The target was elongation factor Ts from the Patescibacteria group.

Target sequence: MMVSIDQLKQLREATGISIAECKKALIEAKGDLEKAKEILKKWGKEFAQKQSGRKAREGIVATYLHPNQKIGVILELNCETDFVAKSEDFQNLAHELCLQIASMNPPDTDSLFLQPWIKDETKTVKELMESYVAKFGENILIKKFNRYEI

Starting minibinder: MSEEQEIHLGLVERLEKLIKDLEEEGKDNIDLLMRALRVADYLQFFMMEDEEAKKVKKEIDKVNEPEELVELYKKYLEVAKKYYRDYYLSQ

In silico complex, binder last:
């Protein structure tokens, strides 16, 4: 089944999710946009549930203010130890996530995980997260975030 | 060089490469067309106040015909290059 540009644009508009994930979801849904949205939500939830089932009581609050001062983000990112929470790499990850949220406006963490990363559109935020989890050897949880735009 | 400047330059370079790949591999390559759209989404985030960028981006969002879309990506690339020179290199 050929996936149309229009269908991909509609899924992108609704979720910001990577084109690769959107294509897979549309193929599985046999071209049904509403079913594809349900599939994408399921995939994001599966990753989020895996993360939330693990200990993560340490962390930081991170912020991003876009230079135009019309978009702001606040994020709580959790990990297992204070050592990781204070590390430069963990603070860099939090910054990358804030920038991602500011730029792509994900409606929730499920969608955020499936978005293409701003610095390499061939990778998802999930893949970015997985690389940091592997580096730290600790669970990392996006606890919550808020985005304001005026 | 600021993070914003580095990201903008990287996005310009990626859009330019994607356009070249589309011309070499076929303008109807859906994966490349949609990756270029995503790069344009990110460029627009850094050019939110630029009226010309907004106008071209609105056209990109509406158009689905592959050859027309590639021409719009080329136009957008030139807008993004001009913005980079005017905003980041003139400071």

All structures and binding outcomes described here were computed rather than measured.

The first variant combined the binder edits I30->V, D31->F, F45->W and F46->W. I30 had grazed the target, while D31 formed a salt bridge with target K23. On the same second helix, F45 lay against target H66, I71, A102 and S103, and F46 against target H66 and I118. Predicted affinity was lower. Both tryptophans kept these neighbours, but F31 traded the salt bridge for contact with target I19, possibly a poor exchange.

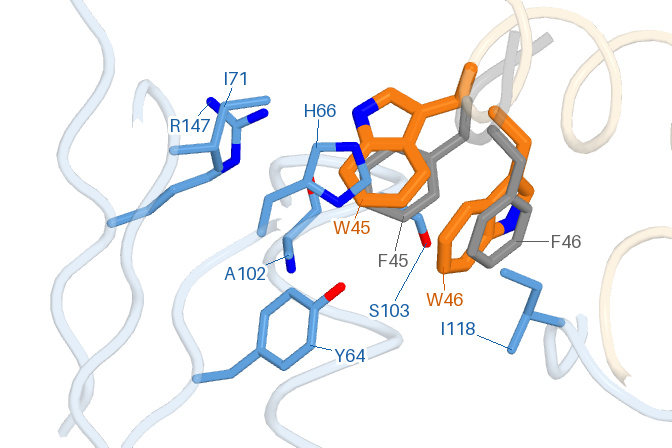
F45->W and F46->W near target H66, I71, A102, S103 and I118, with old side chains gray, new ones orange and target residues blue. The close-ups each come from a single predicted structure, whose polar contacts are dashed; the text goes by what most predictions agree on, which may be fewer bonds.

The starting sequence, still the working design, next received E3->S, I7->P, E49->R and V63->I. E3 and E49 had paired with target K119 and K70, I7 touched target I118 and K119, and V63's backbone bonded to target K9. The modelled interaction became much weaker. Both salt bridges vanished, and P7 made no lasting contact. Proline may also have disturbed the first helix.

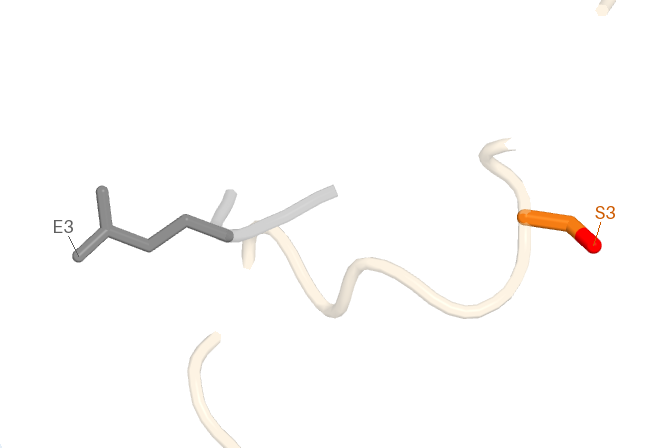
E3->S, with the old binder overlaid on the new pose and no target residue near enough to draw.

Another variant carried L11->P, R14->Y, E49->Q and V63->T. L11 had brushed target I118, whose backbone accepted a hydrogen bond from R14. R14 and E49 paired with target E121 and K70, and V63 bonded to target K9. The edits were predicted to diminish binding sharply. No reliable pose emerged, although a proline within a helix and the removal of two charges were plausible causes.

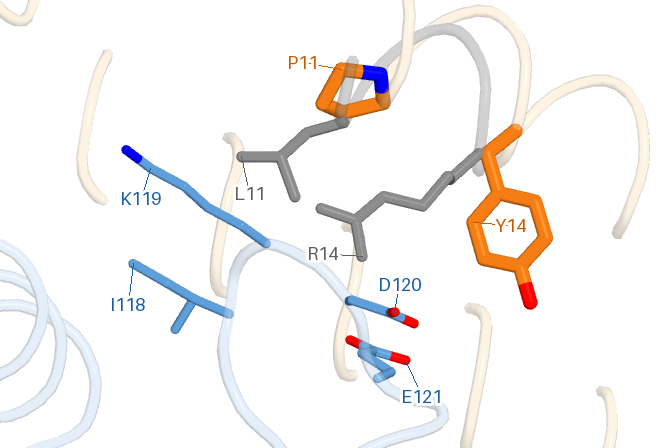
R14->Y and L11->P beside target I118, K119, D120 and E121.

F45->S alone removed the ring that rested on target H66, I71, A102 and S103. Predicted affinity fell. Serine kept a backbone hydrogen bond to target H66 but packed only against target S103, suggesting that this patch needed a larger nonpolar side chain.

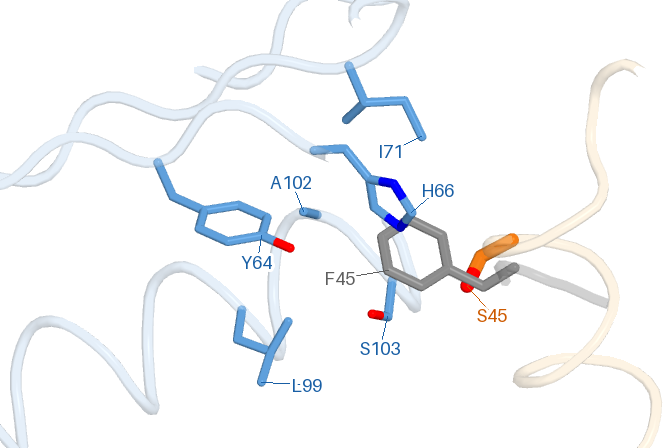
F45->S amid target H66, I71, A102 and S103.

R35->F, R38->S, F45->W and F46->K all altered the second helix. R35 had paired with target E121, and R38 bonded to the backbone of target G16 and I17, close to the like-charged target R12. Both phenylalanines touched target H66. The modelled interaction was essentially unchanged. F35 lay against target E121 and T122, W45 bonded to the backbone of target A102, and S38 and K46 contributed little contact. Relief of charge repulsion may have offset the losses.

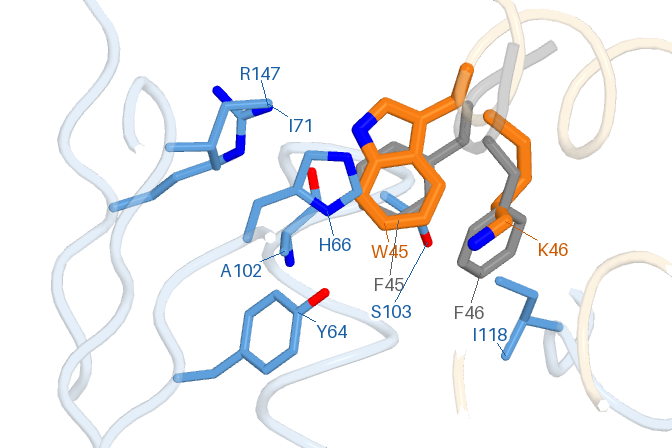
F45->W and F46->K near target H66, A102, S103 and I118.

L18->V, Y42->W, F45->S and P66->L were tried together. L18 and P66 had grazed target E121 and I5, and F45 covered the patch around target I71. Y42, midway along the second helix, sat against target S103, M104, W117 and I118, and bonded to target Q100 and the P116 backbone. Predicted affinity dropped. W42 lost both hydrogen bonds and contact with target W117, though F45->S, already unfavorable alone, might have been enough to explain the decline.

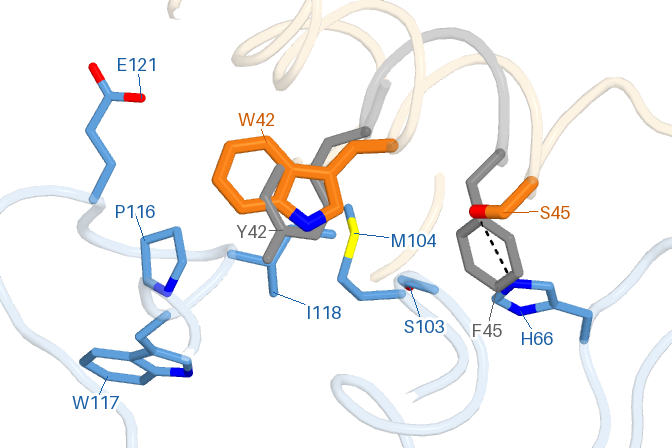
Y42->W and F45->S with target H66, S103, M104, W117 and I118.

K62->E reversed a charge on the third helix, at a residue that scarcely reached target K9. Predicted affinity stayed about level. Glutamate was equally peripheral and formed no salt bridge, which probably made the charge unimportant.

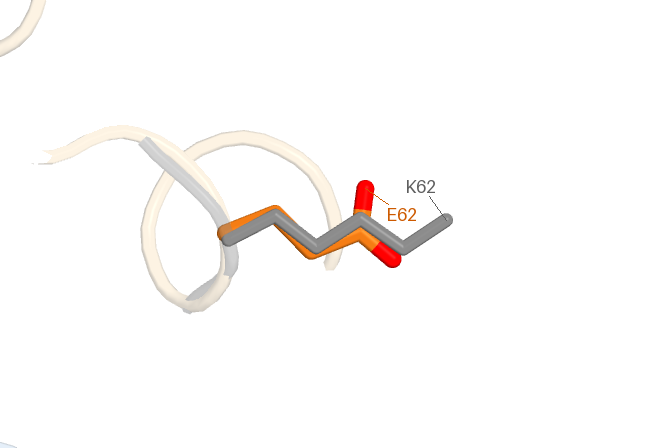
K62->E, with no target residue close enough to show.

R38->Q replaced the arginine that touched target R12, G16 and P116 and bonded to the G16 and I17 backbone. This edit was predicted to boost binding, and the variant became the working design. Q38 fitted against target R12, I19 and P116 and bonded to the I19 backbone. A neutral amide apparently preserved hydrogen bonding without placing one positive charge beside another.

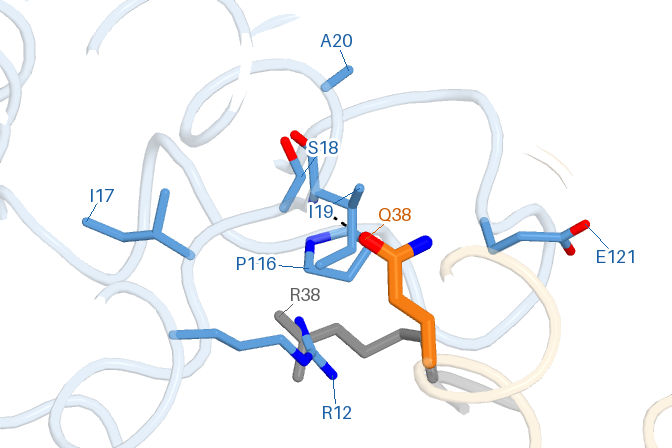
R38->Q among target R12, I17, S18, I19 and P116.

M34->E, Y42->M, F46->K and I60->Y followed. M34 had nestled against target I5, L8 and I19, the rings at 42 and 46 both met target I118, and I60's backbone bonded to target K9. The modelled interaction grew far weaker. E34 put a charge against target L8 and I19, M42 lost target S103, W117 and both hydrogen bonds, and K46 had no steady partner. Since K46 had appeared in a neutral variant, positions 34 and 42 seemed likelier causes.

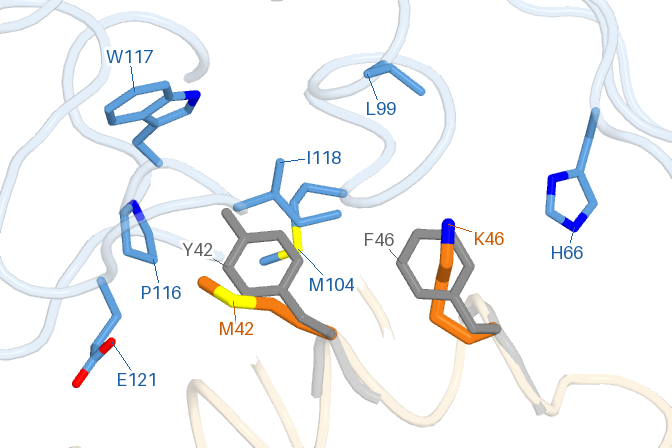
Y42->M and F46->K near target H66, M104, W117 and I118.

The next variant contained I7->V, L32->K, Y42->F and L69->M. I7 had touched target I118 and K119, L32 had no regular partner, Y42 bonded to target Q100 and P116, and L69 met target I5. Predicted affinity was higher, and all four edits entered the working design. F42 gave up the hydrogen bonds but retained target S103, M104, P116, W117 and I118, suggesting that the ring mattered more than the hydroxyl. V7 kept target I118, M69 kept target I5, and K32 stayed clear. The contacts did not reveal which edit helped.

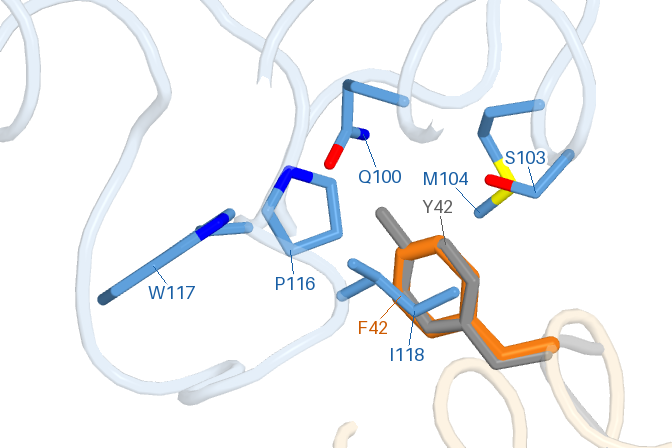
Y42->F surrounded by target Q100, S103, M104, P116, W117 and I118.

V7->Y, A40->V, E49->D and M69->L were then combined. V7 and M69 had touched target I118 and I5, A40 lay away from the interface, and E49, in a loop, paired with target K70. The set was predicted to diminish binding. Y7 gained contacts, including a hydrogen bond to target E96, but binder E3 lost its salt bridge to target K119. D49, perhaps too short, no longer reached target K70.

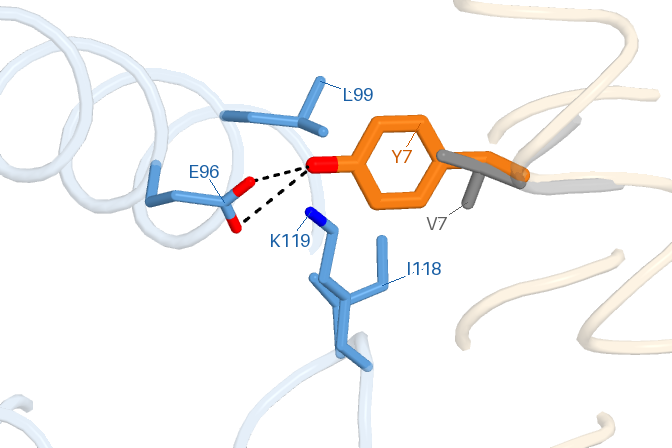
V7->Y beside target E96, L99, I118 and K119.

L33->I, F46->M, V63->T and N64->S made up another variant. L33 had skimmed target I5, and F46 touched target H66 and I118. The loop residues V63 and N64 bonded to target K9, with N64 also bonding to target D6. Predicted affinity showed little change. I33 settled against target I5, T63 kept its backbone bond, and S64 retained the bond to target D6. M46 lost contact, again hinting that this ring was dispensable.

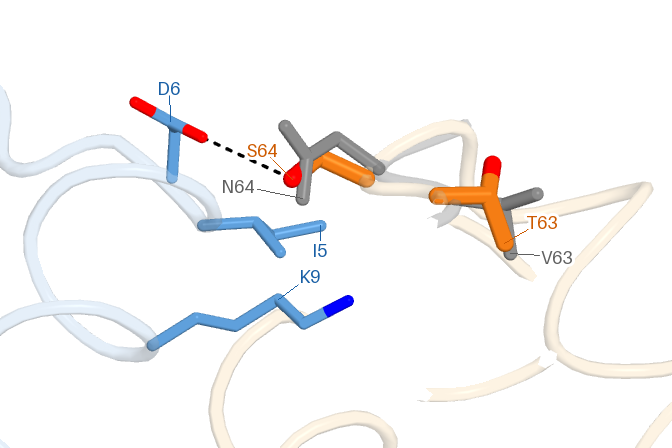
N64->S and V63->T near target I5, D6 and K9.

F42->L, I60->V, D61->S and N64->S changed the ring beside target P116 and W117 and three residues bonded to target K9, of which D61 also paired with target R12. The modelled interaction weakened. L42 missed target P116 and W117, V60 lost its hydrogen bond, and S61 could not form the salt bridge. Reduced packing at 42 was a plausible contributor, though it was not isolated.

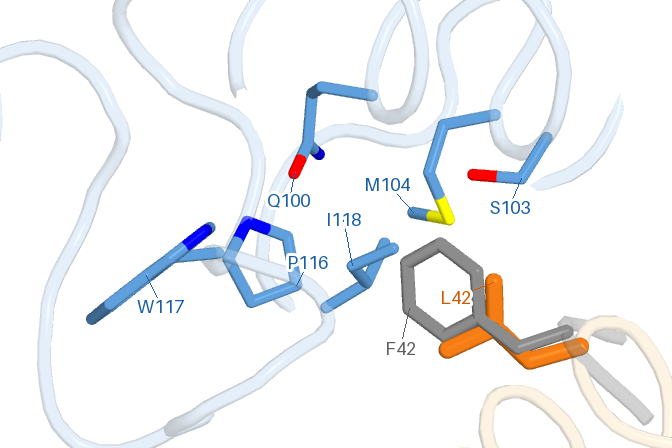
F42->L with target S103, M104, P116, W117 and I118.

D31->Y, Q38->W, D41->Y and F42->Y introduced large aromatic groups along the second helix. D31 and D41 had paired with target K23 and R12, Q38 bonded to the backbone of target I17 and I19, and F42 lay against target W117 and its neighbours. Predicted affinity was much lower. W38 made broad contact and Y42 regained its hydrogen bonds, but both salt bridges and Q38's bonds disappeared. Added bulk apparently could not replace these polar pairings.

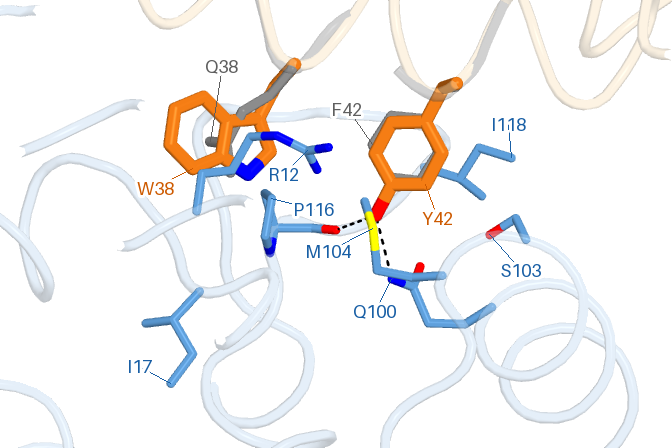
Q38->W and F42->Y near target R12, I17, I19, Q100 and P116.

F42->Q alone exchanged the ring that contacted target S103, M104, P116, W117 and I118 for an amide. It was predicted to diminish binding greatly. Q42 retained only target M104 and I118, and binder Q38 lost its bond to target I17. A flexible polar side chain probably filled this largely nonpolar site poorly.

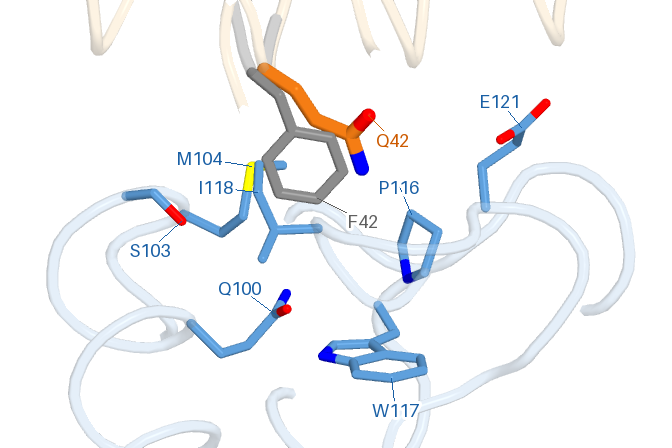
F42->Q amid target S103, M104, P116, W117 and I118.

The best design overall carried I7->V, L32->K, R38->Q, Y42->F and L69->M. Its predicted affinity was far higher than at the start, and its interface was modelled with confidence.

Final sequence: MSEEQEVHLGLVERLEKLIKDLEEEGKDNIDKLMRALQVADFLQFFMMEDEEAKKVKKEIDKVNEPEEMVELYKKYLEVAKKYYRDYYLSQ

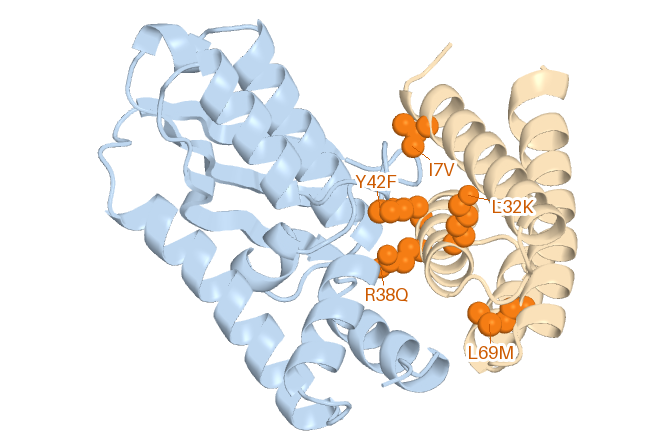
The final complex, with the target pale blue, the binder pale orange and side chains differing from the start as orange spheres.

The predictions favored an interface centred on the binder's second helix, with phenylalanine at 42 against target M104, P116, W117 and I118, a large nonpolar ring at 45 over target H66 and I71, and a neutral hydrogen-bonding side chain at 38 beside target R12. Evidence from combined edits also supported nonpolar M34 near target L8 and I19, acidic D31, D41, E49 and D61 facing target K23, R12 and K70, and E3 and R14 paired with target K119 and E121. Binder positions 46, 62, 63 and 64 appeared more tolerant. The predictions argued against polar replacements for the rings at 42 and 45 and a positive charge at 38, and, less directly, against prolines in the first helix and trading salt bridges for aromatic bulk.